# Designing a nanobody against a formaldehyde-activating enzyme domain

The target is a formaldehyde-activating enzyme domain-containing protein from Pseudomonadota.

Target sequence: MQMYIGEGFAGNGVNAAHINIMIGPRDGVVGQAFAASLASPSQGHCPFIVVIKPNVAAKPMTLYVNKAEIRSELHGRATWGASQAAVAKAVAEALLANLFPPEAEDDWCIITANWVNIDCDDIDEVYRNNYRACTTALHAAMAKTPKRDQLTHALTQLSNPFFTPKA

Starting nanobody, numbered sequentially along its chain: QVQLQESGGGLVQAGGSLRLSCAASGSNDPIFPMGWYRQAPGKLRELVAAILDNGQEFYADSVKGRFTISRDNAKNTVYLQMNSLKAEDTAVYYCNAHIQIGVDYRLYWGQGTQVTVSS

Here is the predicted structure of the unmutated complex.
């Protein structure tokens, strides 16, 4: 058992959040991906450790990977500012609520892959949506959801923010 | 002032049922998510179940199939229906909730309610 995976959506429109996460031991596959991403950034994607405040990282140590290339000052403030803050808060609160096993604080790590829309226009709503999405993703990962009955139910109302099949 | 109050705990025989309630008071702001945790003596507090504003439910493996979480958004109340109770379910049960305060969310914990399962 080496990797927990979660997904979360929150909000609508250009300020909506979609977060994918991987959680697991530093000495396993998540740790390998964490180290590789931190040590070898690529053009347009500079992963970073999220902080609650400077010099106080969220725990378990959490790498933020932006899925959208930064296109503007506002988009950068929304991503590196608001979305980072939301992720850091959600992770720290999950730790303090003992969502993770006790060893996770120092021996696990988290990778978040986050999408902040280039057309976002409300940084406070980006913050709130990313916080909700991250909290959802963390719970889903640790609980290994969705379960089969949730899949069966969801198929009766298939949709995503960009497409809903017509009845 | 925002407060969470658990109720419904007590003494029950193994195999029995209890229903816990947790009501949020002191705020009309959005609540997201709400959950139940438990702490047995000498152990860390652990997740039992959680429910999100979109209705998604999360359960610990140890309670799956026996416990059901539900939510009444109009009353800002979450419920935990506990069936087929076992001695190892004995613990103080806490609810928590994330409540929007202005632009932020804050995590609140209730005071806890004791559940004791006797053989």
């Amino acid at each position: 058992m080496q990797m927990y995976i979660g997904e979360g959506f929150a909000g609508n429109g250009v300020n909506a959040a979609h977060i994918n996460i991987m959680i697991g031991p530093r000495d396993g596959v998540v740790g390998q991906a964490f180290a590789a991403s931190l040590a070898s950034p690529s053009q347009g994607h500079c992963p970073f450790i999220v902080v609650i405040k400077p010099n106080v990282a969220a725990k378990p140590m959490t790498l933020y990977v932006n899925k959208a290339e930064i296109r503007s000052e506002l988009h950068g403030r929304a991503t590196w500012g608001a979305s980072q803050a939301a992720v850091a808060k959600a992770v720290a609160e999950a730790l303090l609520a003992n969502l993770f096993p006790p060893e996770a604080e120092d021996d696990w790590c988290i990778i978040t892959a986050n999408w902040v829309n280039i057309d976002c226009d409300d940084i406070d709503e980006v913050y709130r949506n990313n916080y909700r999405a991250c909290t959802t993703a963390l719970h889903a990962a640790m609980a290994k959801t969705p379960k089969r009955d949730q899949l069966t139910h969801a198929l009766t109302q298939l949709s995503n923010p960009f497409f809903t099949p017509k009845a | 002032q925002v407060q969470l109050q658990e109720s419904g705990g007590g003494l029950v025989q193994a195999g029995g049922s209890l229903r816990l309630s947790c009501a949020a008071s002191g705020s009309n702001d959005p609540i997201f998510p709400m959950g139940w945790y438990r702490q047995a003596p000498g152990k860390l507090r652990e997740l039992v179940a959680a429910i999100l504003d979109n209705g998604q439910e999360f359960y610990a493996d140890s309670v799956k199939g026996r416990f059901t979480i539900s939510r009444d958004n109009a009353k800002n109340t979450v419920y935990l229906q506990m069936n087929s109770l076992k001695a190892e379910d004995t613990a103080v049960y806490y609810c928590n909730a994330h409540i929007q305060i202005g632009v932020d969310y804050r995590l609140y914990w209730g005071q806890g309610t004791q559940v004791t399962v006797s053989s």

Every structure and binding effect described here is a computational prediction, not a measurement.

## CDR3 and CDR1

Val103, in the binder's CDR3, rests against target Asp124. Is V103H predicted to weaken or strengthen association with the target?

Strengthen it. Histidine keeps that contact and adds hydrogen bonds to target Arg128, one involving backbone, which probably outweighs a lost contact between binder Trp109 and target Ala97. This variant becomes the incumbent, the best design so far and the base for further mutations.

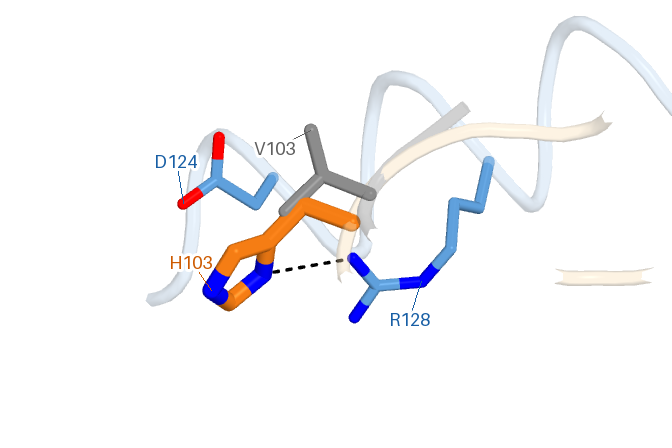
V103H beside target Asp124 and Arg128, with the old side chain gray, the new one orange and target residues blue. Here and below, any dashes link polar atoms that lie close in one sampled model; the text follows the consensus of the predictions, so the two can differ.

The binder's CDR1 lays Phe32 against target Arg132 and Thr135. What is the predicted effect of F32L on binding?

Negative. The complex cannot be modelled reliably, and the incumbent stays. Leucine is hydrophobic too, but may lack the flat face needed to lie along an arginine.

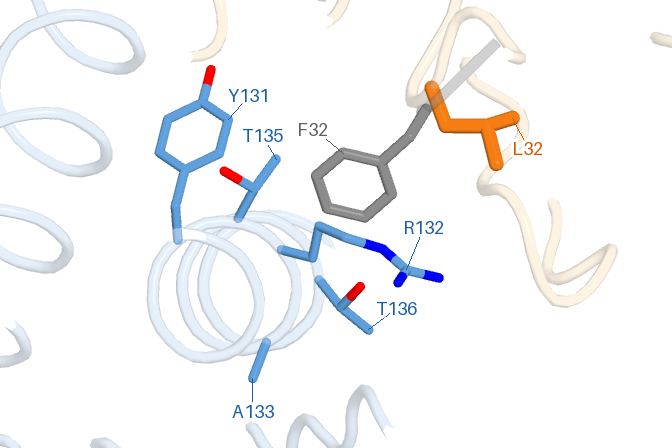
F32L near target Tyr131, Arg132 and Thr135.

## The charged contacts of CDR2 and CDR3

In the binder's CDR2, Asp53 forms a salt bridge with target Arg132, while Glu57 only grazes target Thr145 and Gln150. Does predicted binding rise after D53T/E57D?

No, it falls steeply, leaving no dependable structure, and the pair is dropped. The lost salt bridge is the likelier cause, but neither mutation is tested alone.

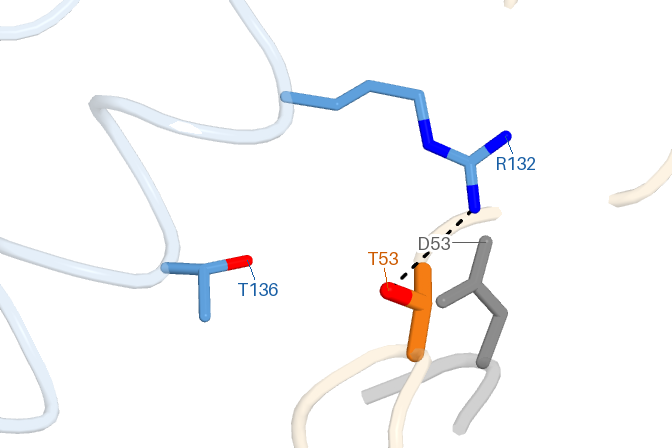
D53T near target Arg132 and Thr136.

The binder's Asp104 makes a salt bridge with target Lys89 and both hydrogen-bonds to and packs against target Tyr127. So if I introduce D104Q, does predicted binding go down?

Yes, it drops sharply, and the placement of the binder becomes uncertain. Glutamine can form hydrogen bonds but has no charge to offer the lysine, which probably matters. Aspartate stays.

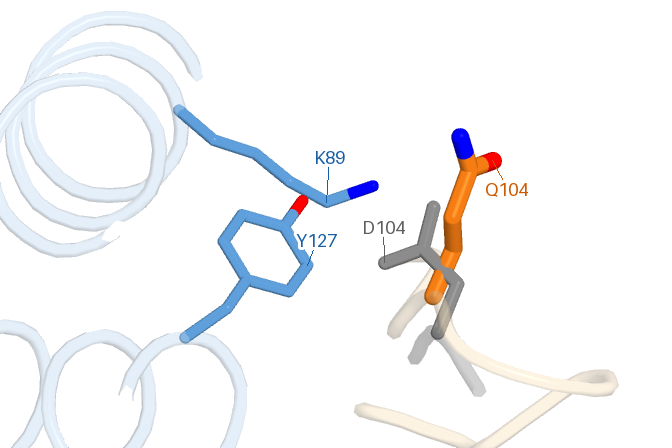
D104Q beside target Lys89 and Tyr127.

## The helical face around target Arg128 and Arg132

Binder Tyr105 lies against target Arg128, Tyr131 and Arg132, with a backbone hydrogen bond to target Lys89. Is Y105R expected to weaken or strengthen the association?

Weaken it greatly. No trustworthy arrangement emerges, and the variant is discarded. It gives up an aromatic ring and would bring positive charge to two target arginines, both plausible costs.

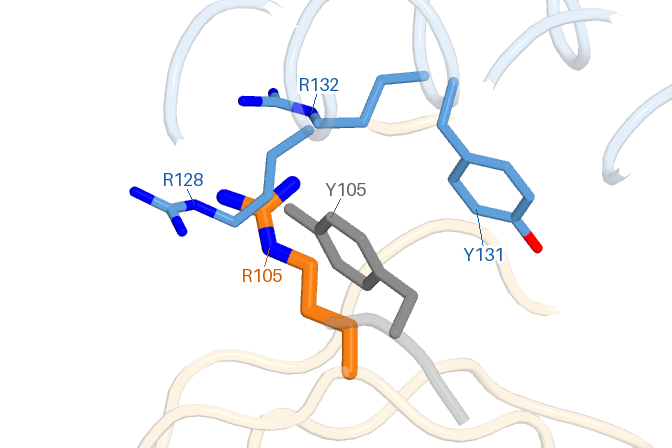
Y105R, laid onto the earlier design's pose, with target Arg128, Tyr131 and Arg132.

Binder Phe32 still covers target Arg132 and Thr135. What is the modelled effect of F32S on binding?

Negative, again without a reliable structure. Neither small, polar serine nor hydrophobic leucine replaces the ring, suggesting that aromatic shape matters here. Phenylalanine remains.

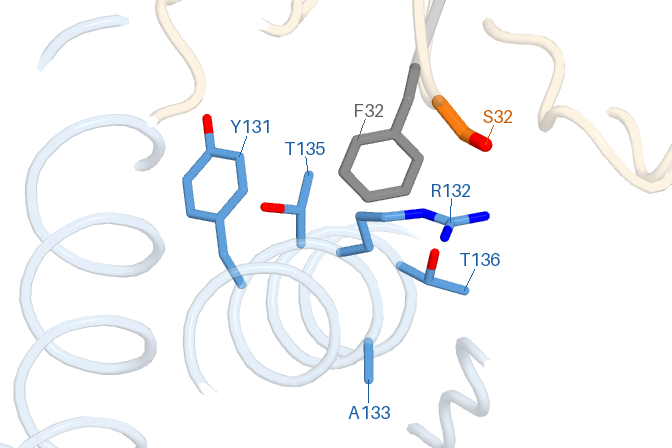
F32S near target Tyr131, Arg132 and Thr135.

Gln100, in the binder's CDR3, leans on target Arg128. Does computed binding rise after Q100N?

No, it falls a long way, and the model cannot place the binder with confidence. Asparagine keeps the amide but is one carbon shorter, so reach may matter, though one contact hardly explains so large a loss. The incumbent stands.

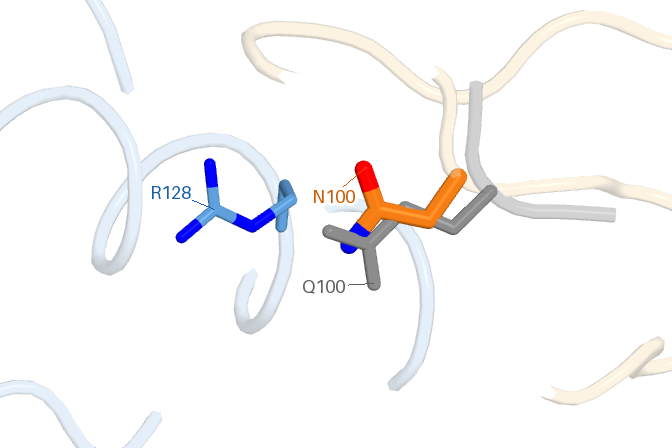
Q100N beside target Arg128.

If I introduce Y105D, replacing the binder ring that spans target Arg128, Tyr131 and Arg132, does predicted binding go down?

Yes, it drops heavily, with no convincing complex. A negative charge might seem suited to the arginines, but with both charges faring badly, the ring's broad surface is probably what counts. Tyrosine stays.

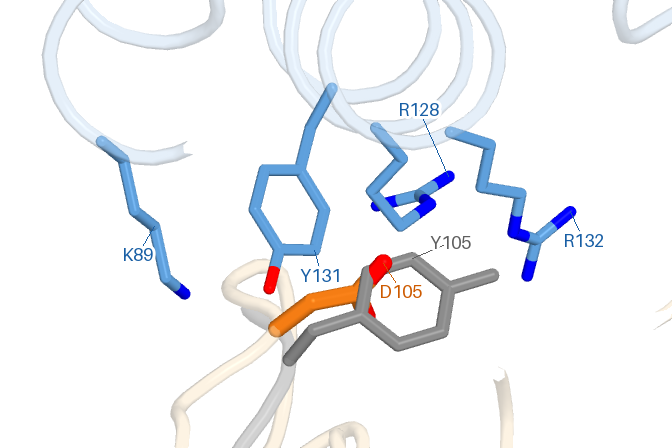
Y105D among target Lys89, Arg128, Tyr131 and Arg132.

## CDR2 and the far end of CDR3

In the binder's CDR2, Asn54 has no steady partner and Phe58 sits on target His139 and Ala143. Is N54E/F58L predicted to weaken or strengthen the association?

Strengthen it, and both mutations enter the incumbent. Leu58 keeps those contacts and adds target Thr145, while Glu54 has no steady partner either. Binder Tyr105 gains a hydrogen bond to target Arg132, and binder Trp109 returns to target Ala97. Extra negative charge may suit this arginine-rich face, but the credit cannot be divided.

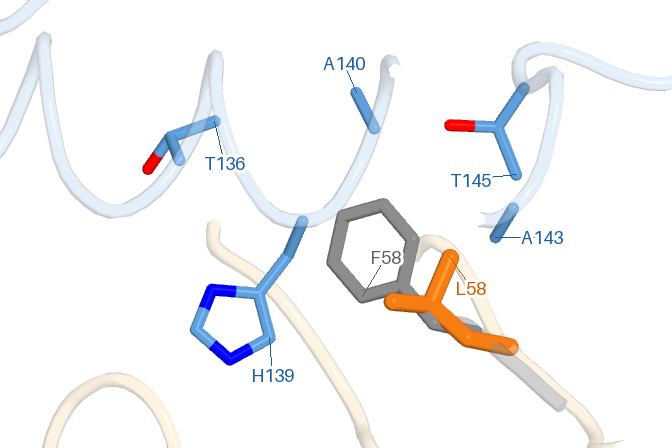
F58L near target His139, Ala143 and Thr145.

Binder Leu107, late in CDR3, touches target Glu93. What is the predicted effect of L107M?

Positive, so it is carried forward. Methionine keeps the contact, binder His98 now packs against and hydrogen-bonds to the same glutamate, and binder Leu52 meets target Thr136. The flexible, unbranched chain may let its neighbors settle, although binder Tyr105 loses its new hydrogen bond and binder Gln56 leaves target Gln150.

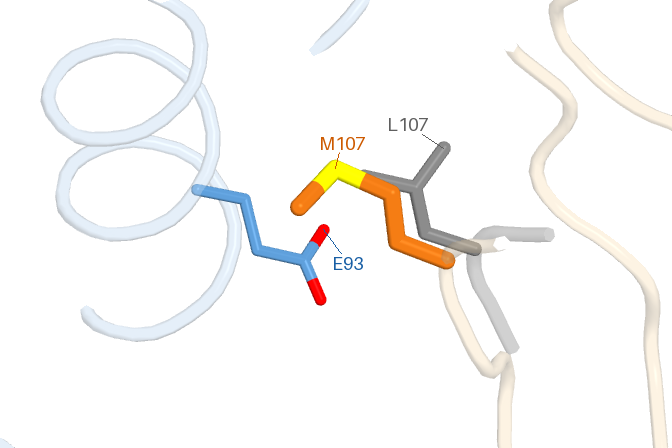
L107M beside target Glu93.

## The middle of CDR3

Binder Tyr105 meets target Arg128, Tyr131 and Arg132, alongside its backbone bond to target Lys89. Does modelled binding rise after Y105G?

No, it falls, and the incumbent is kept. The backbone bond survives but all three packing contacts vanish, and binder His98 and His103 lose hydrogen bonds to target Glu93 and Arg128 respectively. This again points to the ring. The loss is milder than with the charged replacements, though the incumbent has also changed.

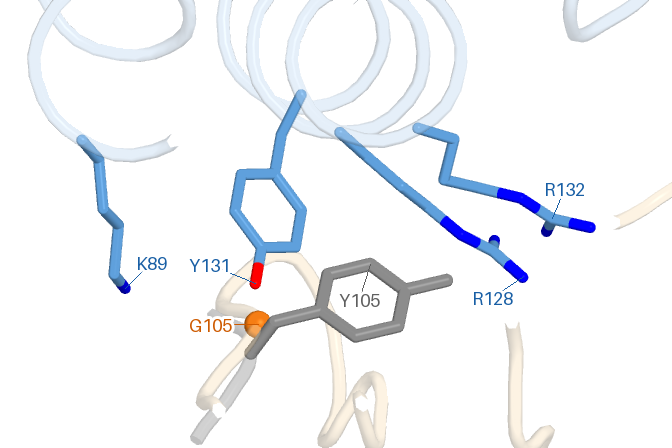
Y105G among target Lys89, Arg128, Tyr131 and Arg132.

Binder His103 hydrogen-bonds to target Arg128, and binder Asp104 holds target Lys89 and Tyr127. If I introduce H103T/D104F, does predicted binding go down?

Yes, it drops sharply, and no reliable structure results. Threonine may not reach the arginine, and phenylalanine cannot form a salt bridge. Either could be responsible, and neither is kept.

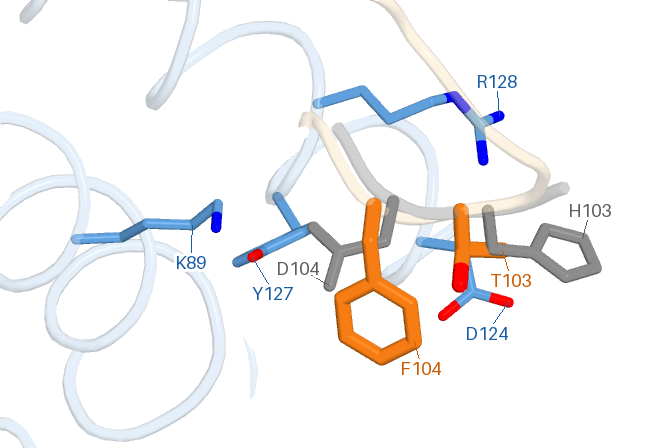
H103T/D104F near target Lys89, Asp124, Tyr127 and Arg128.

Is Q100Y, which replaces the binder glutamine resting on target Arg128, expected to weaken or strengthen the association?

Weaken it. Tyrosine packs against the arginine and hydrogen-bonds to it, but binder His103 loses its own bond to that residue, so the two may compete. Glutamine stays, having outperformed both a shorter and a bulkier side chain.

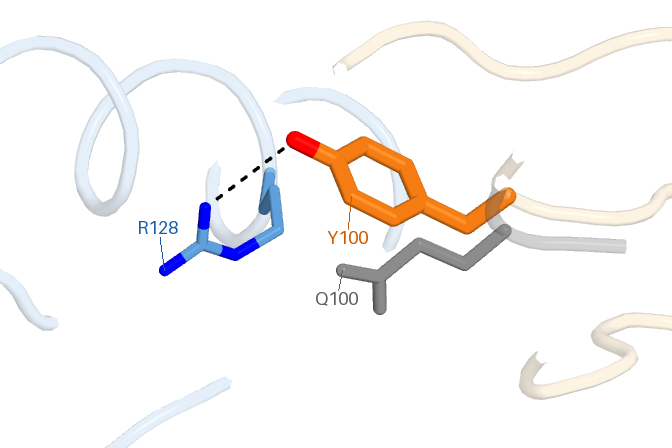
Q100Y beside target Arg128.

## The binder's loops and framework

Pro33, in the binder's CDR1, touches target Thr135. What is the computed effect of P33M on binding?

Positive, giving a new incumbent. Methionine keeps Thr135 and extends to target His139, and that reach probably helps. In the binder's framework, Tyr37 gains a hydrogen bond to the same histidine, and Leu47 packs against it and target Leu99. A few contacts are lost, including binder Leu52 with target Thr136 and binder Leu58 with target Ala143.

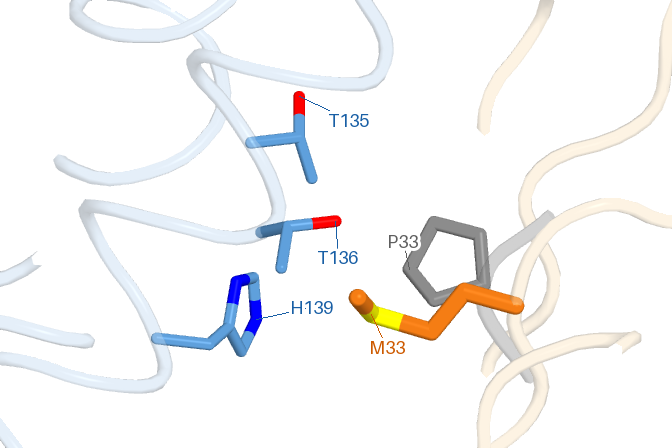
P33M near target Thr135, Thr136 and His139.

In this incumbent, binder Asp104 still engages target Lys89 and Tyr127. Does predicted binding rise after D104Q here?

No, it falls, though less than before, and aspartate stays. Glutamine preserves both the hydrogen bond and the packing with Tyr127 but loses the salt bridge to Lys89. Despite small shifts elsewhere, this supports the inference that the charge matters.

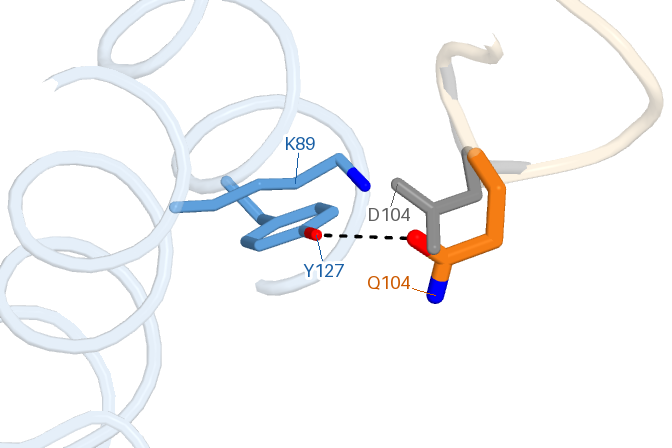
D104Q beside target Lys89 and Tyr127.

Leu52, in the binder's CDR2, now just brushes target Thr136. So if I introduce L52M, does modelled binding go down?

No, it holds about steady, and the incumbent is unchanged. Methionine packs against the threonine and binder Leu58 regains target Ala143, but binder Tyr37 loses its bond to target His139 and binder Leu47 leaves target Leu99. Gains and losses appear to cancel.

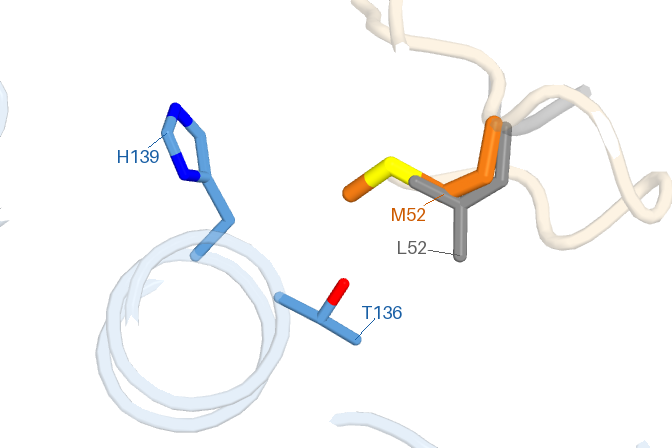
L52M near target Thr136 and His139.

Binder Leu58 contacts target His139, Ala140 and Thr145. Is L58F, which restores the starting residue, predicted to weaken or strengthen the association?

Strengthen it, and phenylalanine joins the incumbent. The ring covers target His139, Ala140 and Ala143, and may fit that patch more fully. Binder Phe32 gains target Tyr131 and binder Leu52 regains target Thr136, while some framework contacts slip. This hints that N54E drove the earlier paired gain, but intervening mutations leave that uncertain.

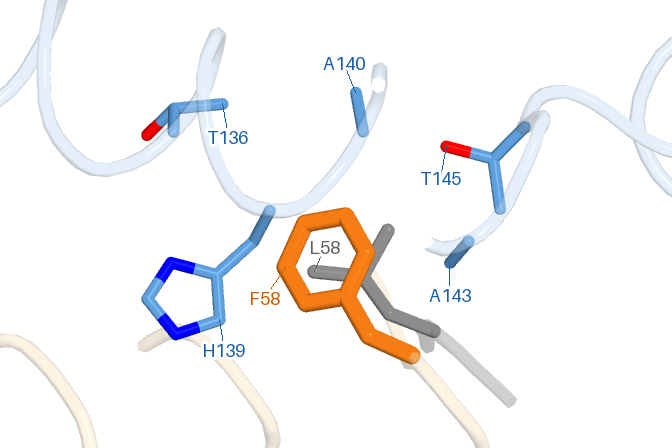
L58F near target His139, Ala140, Ala143 and Thr145.

Gly102, in the binder's CDR3, is only just within reach of target Arg128. What is the predicted effect of G102M?

Neutral. Methionine makes hardly any contact either, so its bulk probably goes unused. Glycine stays.

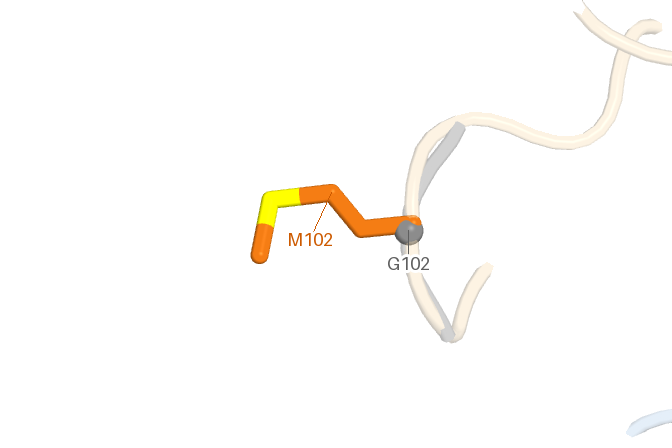
G102M, with no target residue close enough to be drawn.

## The whole interface

The best design carries P33M/N54E/V103H/L107M. It is predicted to bind far better than the start, with a confidently modelled interface in which binder Glu54 now joins Asp53 in forming salt bridges with target Arg132.

Its sequence: QVQLQESGGGLVQAGGSLRLSCAASGSNDPIFMMGWYRQAPGKLRELVAAILDEGQEFYADSVKGRFTISRDNAKNTVYLQMNSLKAEDTAVYYCNAHIQIGHDYRMYWGQGTQVTVSS

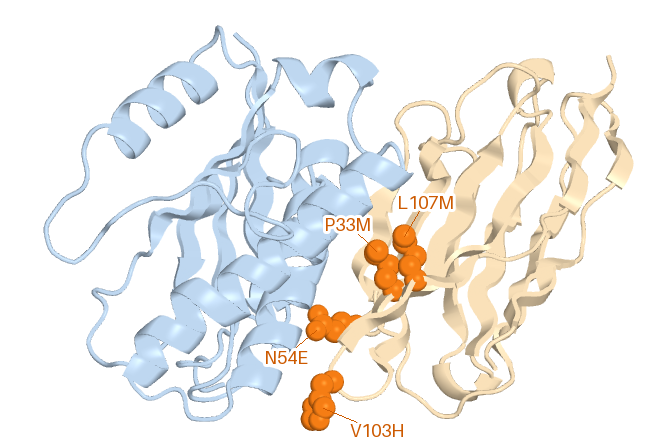
The final complex, with the target pale blue, the binder pale orange and side chains that differ from the start as orange spheres.

What does this target want from a binder?

The predictions favor aromatic rings along its helical face: binder Tyr105 across target Arg128, Tyr131 and Arg132, binder Phe32 on target Tyr131, Arg132 and Thr135, and binder Phe58 on target His139, Ala140 and Ala143. They favor an acid at binder position 104 for target Lys89 and, less certainly, acids at 53 and 54 for target Arg132. Target Arg128 is best served by binder Gln100 and His103 together. Flexible methionines suit binder position 33, reaching target His139, and 107, beside target Glu93.

The predictions argue against removing the binder's rings at 32 and 105, neutralizing 104, or making 100 shorter or bulkier. Methionine at 52 or 102 brings no expected gain.